# Designing an antibody Fv against RecX

The target is the regulatory protein RecX from the DPANN group: MKPKSLLEIADFYRKLGYRGTRLREAIQQDEDYQDILKKRAIELKNKFKITPDEKKRYVLSLDDDYEILAKCKQLEKMNLTKEDTEFIEFIKTQLEFDYRKGMIDRVNQLLKKYGK

The starting Fv, numbered sequentially along each chain, is: VH: QVQLQQPGAELVKPGASVKLSCKASGYTFIYFSMNWVKQRPGQGLEWIGNILPVFDDINYNEKFKRKATLTVDTSSSTAYMQLSSLTSDDSAVYYCVRLPSPMSDDAYWGQGTLVTVSA VL: DIVMTQAAPSVSVTPGESVSISCRSSKSLAHKNKGSLLYWFLQRPGQSPQLLIYRATNRASGVPDRFSGSGSGTAFTLRISRVEAEDVGVYYCLQNLQGLVTFGAGTKLELK

Modelled complex:
Amino acid sequence: MKPKSLLEIADFYRKLGYRGTRLREAIQQDEDYQDILKKRAIELKNKFKITPDEKKRYVLSLDDDYEILAKCKQLEKMNLTKEDTEFIEFIKTQLEFDYRKGMIDRVNQLLKKYGK
Amino acid sequence: QVQLQQPGAELVKPGASVKLSCKASGYTFIYFSMNWVKQRPGQGLEWIGNILPVFDDINYNEKFKRKATLTVDTSSSTAYMQLSSLTSDDSAVYYCVRLPSPMSDDAYWGQGTLVTVSA
Amino acid sequence: DIVMTQAAPSVSVTPGESVSISCRSSKSLAHKNKGSLLYWFLQRPGQSPQLLIYRATNRASGVPDRFSGSGSGTAFTLRISRVEAEDVGVYYCLQNLQGLVTFGAGTKLELK
């Protein structure tokens, strides 16, 4: 038996007429939705080898957040220029907060610069 | 030493546009958002928007989306705000400000530019 | 959008006494590791605003210890003890969650 998806659960509430804040509140109280989110966070933590200290330091609320952090850690193992080192530290500092626009693309460009 | 330098005043005609400047020094310009704030005489502070130069990431207060245009020139560490279709409601002091951010808990305000729309 | 509410447009205080200024947000400003992303500014007459309190409870450099911030989540208070004439001005709270900024409407401090 397939478990419900996040989309299927959200659609259930939408079909009942929930919108905006009411929808978000209903989803926050939905045990199946919250369980899927927790399992997904565990899967991402393991896939990207996120340490307990990193989990505590960073706000990893989106799938891309885990990927960005992992790519920063990969880049830190390379012999970076001073400018690229400063950029990576900037990105990591942004990950401590909810500032996300433009990051994944720039981190990917940097990996490509260093042959990855 | 962080400084934000703004011209003191601009006198403009209704219907025209004006481009306000904010020259930053004393820090790495591209890693900090530049914010713009409006204050009419005797009134409170209104956030207009900001721009983060490293990503060219621009955010506007919806109230100002059709009024203000934010840009930067990273080679001169200068932020700009263009105000269009000026009316007397646009007469105010306009500040550029570096507000607290993930990179720093400090705040630095320009001296403000008094824009007067001839009315 | 996060709404910042300073319910009192002004407060009056006798010099030497204490006053509290309140600020509420429509959404939690709590950060998992950094306290609350709430800031207090003072604008003295004719001047640019000055940062007083960062992250709800921390005094900025050069700010006298008679200024203190408290609160978390959605409710915040700035306390000014032993009020002096130089404390006259307008006090603004500000949030900067996710890079979008909202000021409260301000609370004017007046001397009796």

Every structure and every effect on binding here comes from computer prediction, and none has been measured.

## CDR-L1 and the heavy-chain loops

Q: Is VL L37Y predicted to be good or bad for binding?

A: Bad. In CDR-L1, leucine and tyrosine both rest against target F97. Elsewhere, VH T28 gains a hydrogen bond to target E86, but VH F55 loses target F87 and G102, and VH P102 loses target Q94. The bulkier ring may shift the whole fit. The starting design remains the baseline.

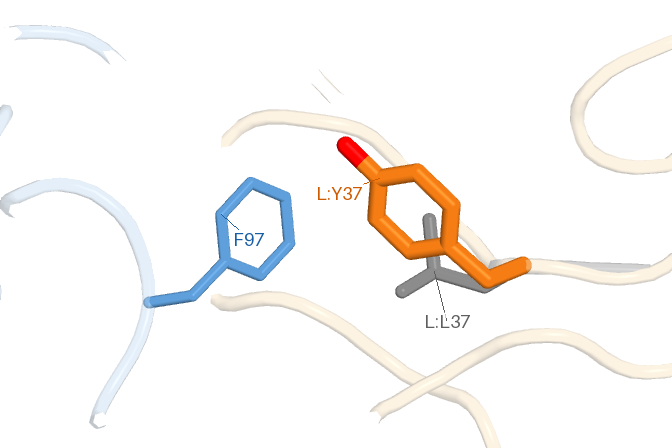
VL L37Y beside target F97, with the old binder laid onto the new pose; in close-ups the old side chain is gray, the new one orange and the target blue. Only one of the repeated predictions is pictured each time, with dashes for its possible hydrogen bonds; the text follows the consensus of the predictions, so the two can differ.

Q: Is the VH F32D/M103I design expected to bind more strongly or more weakly than the baseline?

A: Neither, it is about on par. Position 32 in CDR-H1 has no steady contact with either residue. In CDR-H3, isoleucine covers target F90 and T93 as methionine does, plausibly because both offer a hydrophobic surface. The baseline stays.

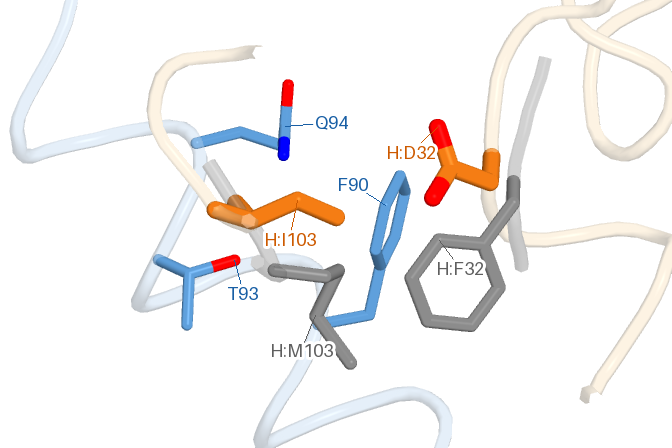
VH F32D/M103I with target F90, T93 and Q94.

Q: How does VH Y31N/VL K32R affect predicted recognition of RecX?

A: Recognition suffers greatly. In the baseline, VH Y31 lies against target E86, F87 and F90, while VL K32 hydrogen-bonds to the backbone of target K55 and Y58 and touches V59. The new design cannot be placed reliably, and either substitution could be responsible. Both are dropped.

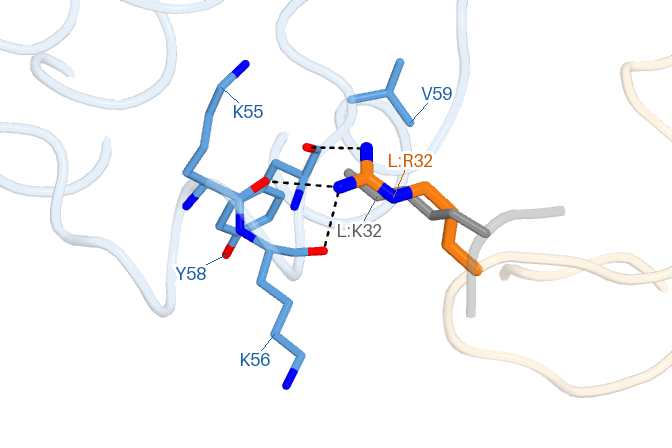
VL K32R with target K55, K56, Y58 and V59.

Q: Good or bad for modelled binding: VH P102H/VL K32M?

A: Very bad, and no dependable pose emerges. VH P102 in CDR-H3 normally nestles among target T93, Q94, F97 and Y99. Histidine is larger and lacks proline's backbone constraint, while methionine cannot make the side-chain hydrogen bonds of VL K32. Either could matter, and neither is kept.

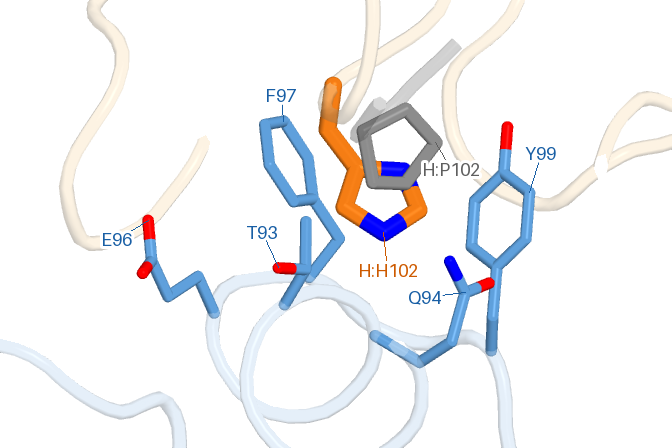
VH P102H, laid onto the earlier pose, with target T93, Q94, E96, F97 and Y99.

## The edges of the interface

Q: Is the VH I30K/VL Q98D design a stronger or weaker binder in the prediction?

A: Stronger. VH I30 in CDR-H1 has no steady partner, whereas lysine forms a salt bridge with target E83. In CDR-L3, glutamine touches target D98, but aspartate only grazes target G20 and T21. The new charge pair is an appealing explanation, though the two effects cannot be separated. This design becomes the baseline.

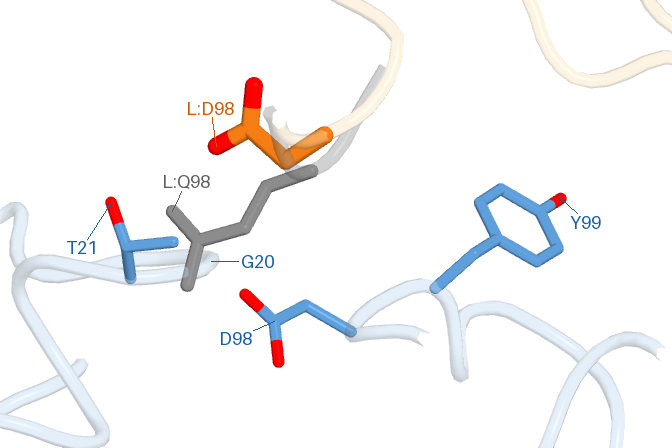
VL Q98D with target G20, T21, D98 and Y99.

## CDR-H2 and CDR-L1

Q: What does VH L52F do to computed recognition?

A: Recognition suffers. This CDR-H2 leucine touches target F90 and Y99, and phenylalanine keeps only F90. VH M103 gains target Q94 and F97, but VH P102 loses target T93 and Q94, and VH F55 loses target F87. VL K27 also nears the like-charged target R22. The ring seems a poor shape for this spot, so leucine stays.

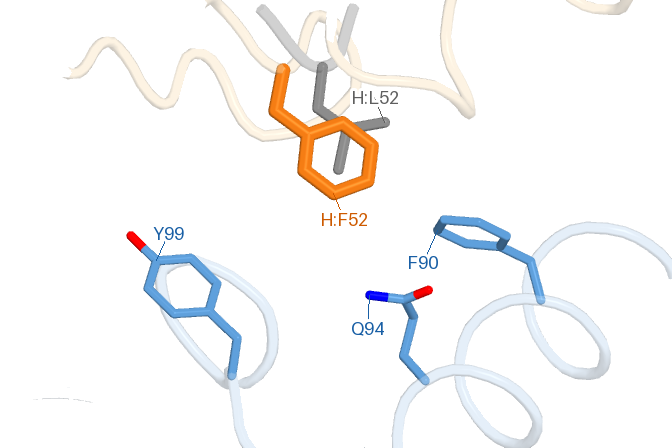
VH L52F with target F90, Q94 and Y99.

Q: Is VH D57F expected to be good or bad for binding?

A: Very bad. This CDR-H2 aspartate hydrogen-bonds to target Y99 and forms a salt bridge with target K101, both in a loop. Phenylalanine still touches K101 but can make neither bond, which probably explains much of the loss. VH Y31 and V54 also lose contacts with target F87. Aspartate stays.

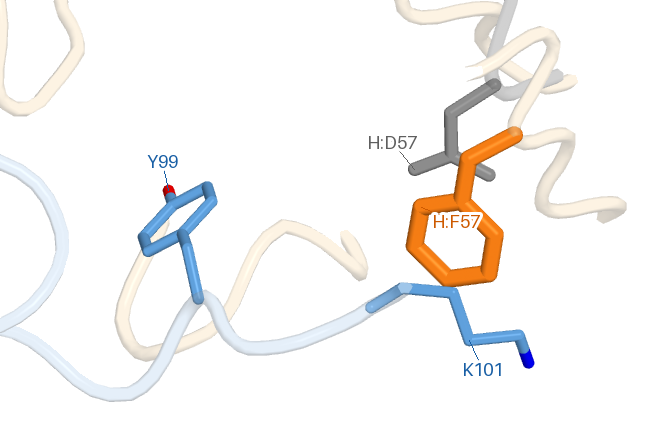
VH D57F with target Y99 and K101.

Q: Is VL H31Y/K32Q predicted to bind more strongly or more weakly than the baseline?

A: Far more weakly. Tyrosine keeps contact with target F97, reaches V59 and hydrogen-bonds to D98, but loses the histidine's bond to the E96 backbone. Glutamine merely brushes target V59, giving up the lysine's bonds to the K55 and Y58 backbone, and VL N33 lets go of target K56. New side-chain contacts apparently cannot replace this hold on the backbone. The pair is dropped.

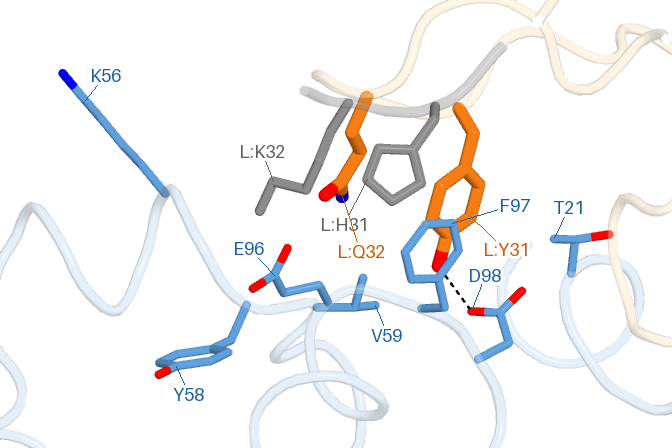
VL H31Y/K32Q with target T21, K56, Y58, V59, E96, F97 and D98.

Q: Can we work out the effect of VH D57W/VL N33D on modelled recognition?

A: Recognition suffers greatly, and the complex has no trustworthy arrangement. Tryptophan removes the charge that pairs with target K101. VL N33 hydrogen-bonds to the backbone of target K56 and R57, and aspartate lacks its side-chain donor. Either loss could contribute, and the baseline stands.

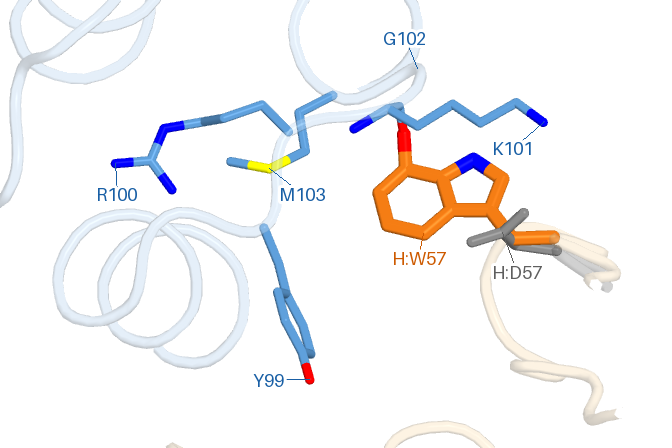
VH D57W with target Y99, R100, K101, G102 and M103.

## CDR-H1 and the F87/F90 helix

Q: Good or bad for predicted binding: VH Y31V?

A: Very bad. The baseline tyrosine spreads over target E86, F87 and F90 and hydrogen-bonds to the F87 backbone. With valine, the binder cannot be positioned with any certainty. A short, branched side chain probably covers too little of this helix. Tyrosine stays.

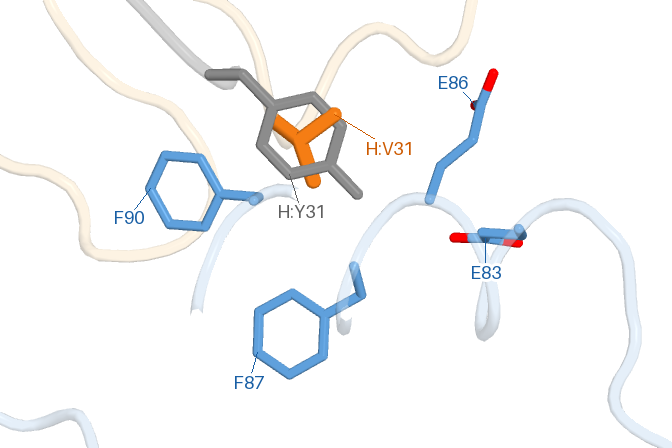
VH Y31V with target E83, E86, F87 and F90.

Q: Is the VH Y31L design computed to be a stronger or weaker binder?

A: Far weaker. Leucine still touches target E86, F87 and F90, but the F87 backbone bond is gone. VH T28 gains a bond to target E86, while contacts lapse between VH D57 and target K101, VL K32 and target K55, and VL L37 and target F97. Hydrophobicity alone seems insufficient without tyrosine's ring and hydroxyl. The baseline holds.

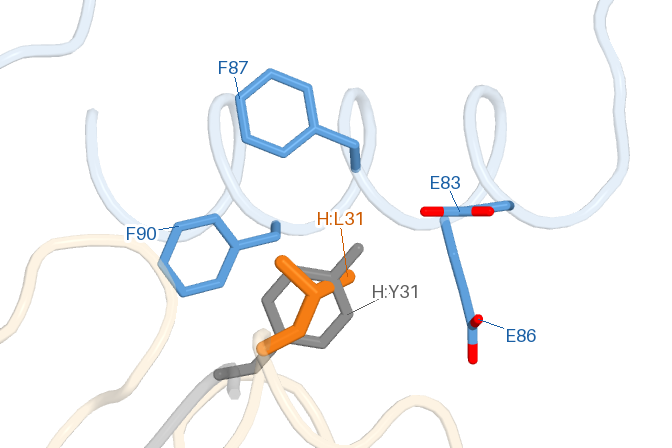
VH Y31L with target E83, E86, F87 and F90.

## CDR-H2 between helix and loop

Q: How does VH D57E change predicted recognition?

A: Recognition suffers. Glutamate keeps the negative charge and still touches target K101, yet it loses the salt bridge and its contacts with target Y99, including the hydrogen bond. Together with D57F, this suggests that the site needs a carboxylate at aspartate's reach. Aspartate is retained.

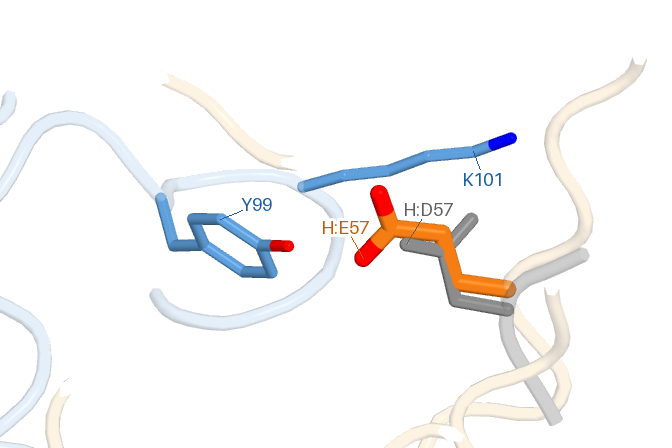
VH D57E with target Y99 and K101.

Q: Is VH L52I good or bad for binding in the model?

A: Very bad. Leucine fits against target F90 and Y99, while its isomer yields no credible pose, leaving no new contacts to explain the result. Isoleucine branches closer to the backbone, and since phenylalanine also fares poorly, exact shape probably matters here. Leucine is kept.

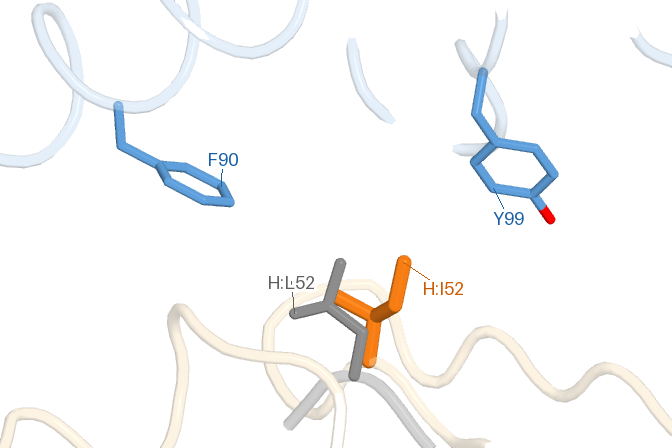
VH L52I with target F90 and Y99.

Q: Should we expect VH F55L to bind more strongly or more weakly than the baseline?

A: More strongly. Leucine keeps the phenylalanine's contacts with target F87, F90, M103 and R106, while giving up I91, Y99 and G102. Meanwhile, the VH I58 backbone gains a hydrogen bond to target K101, and VL D98 gains one to the target T21 backbone. A smaller hydrophobic residue may let the surrounding loops settle better. This design is the new baseline.

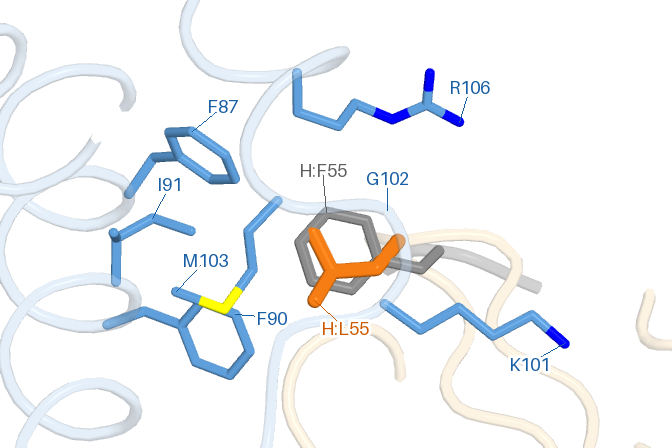
VH F55L with target F87, F90, I91, K101, G102, M103 and R106.

## The CDR3 loops

Q: What effect does VH M103W/VL G99I have on computed recognition?

A: Recognition looks essentially the same. Tryptophan retains target F90 and T93 and adds a hydrogen bond to T93. Where glycine skims target Y99, isoleucine rests against it and bonds through its backbone. VL N33 gains a bond to target R57, and VL D98 one to target Y99. However, VH I58 loses target K101, and VL L97 and D98 lose target T21. Gains and losses appear to cancel, so the baseline stays.

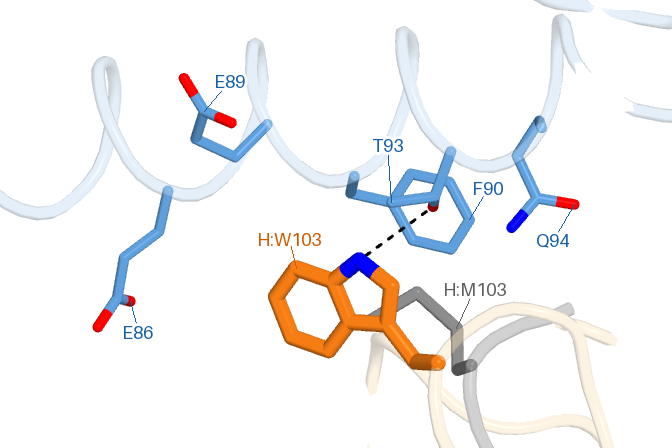
VH M103W with target E86, E89, F90, T93 and Q94.

## CDR-H1 and CDR-H2 together

Q: Good or bad for expected binding: VH Y31H/D57I?

A: Very bad, with no reliable placement of the binder. Histidine puts a smaller, more polar ring where tyrosine meets target F87 and F90, and isoleucine cannot form the salt bridge to target K101. Both positions are sensitive when changed alone, so both may contribute. Neither substitution is kept.

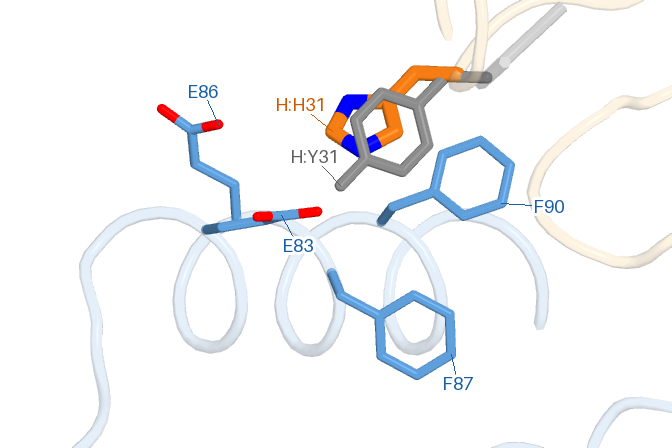
VH Y31H with target E83, E86, F87 and F90.

## What RecX wants from a binder

The best design carries VH I30K/F55L and VL Q98D. It is predicted to bind far better than the start, with moderate confidence in its interface.

Its sequence is: VH: QVQLQQPGAELVKPGASVKLSCKASGYTFKYFSMNWVKQRPGQGLEWIGNILPVLDDINYNEKFKRKATLTVDTSSSTAYMQLSSLTSDDSAVYYCVRLPSPMSDDAYWGQGTLVTVSA VL: DIVMTQAAPSVSVTPGESVSISCRSSKSLAHKNKGSLLYWFLQRPGQSPQLLIYRATNRASGVPDRFSGSGSGTAFTLRISRVEAEDVGVYYCLQNLDGLVTFGAGTKLELK

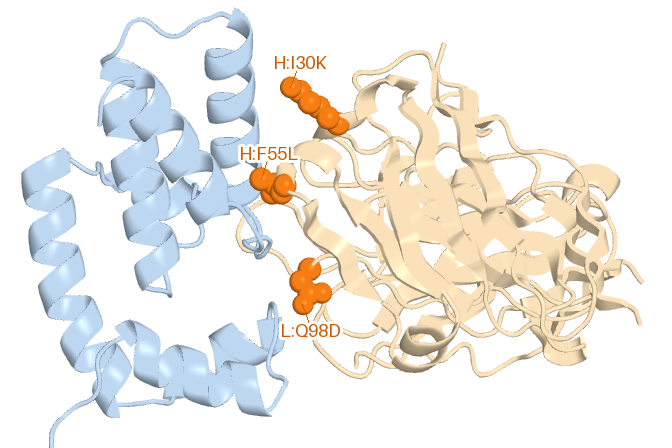
The final complex, with the target pale blue, the binder pale orange and side chains that differ from the start as orange spheres.

The predictions favor well-fitted cover over target F87 and F90: tyrosine at VH 31 and leucines at VH 52 and 55, with VH V54 alongside. VH 103 appears more tolerant, as designs with isoleucine or tryptophan there hold level.

Beside this patch, they favor aspartate at VH 57 for target K101. Lysine at VH 30, facing target E83, and aspartate at VL 98, near target T21, are supported as a pair.

VH P102 and VL H31, K34 and L37 meet target F97, while VL H31, K32 and N33 hydrogen-bond to target backbone. The predictions favor keeping these, although only L37 is changed on its own.

They weigh against aliphatic replacements for VH Y31, a longer or uncharged residue at VH 57, phenylalanine or isoleucine at VH 52, and tyrosine at VL 37. On this modelled surface, shape and reach seem to matter more than added bulk.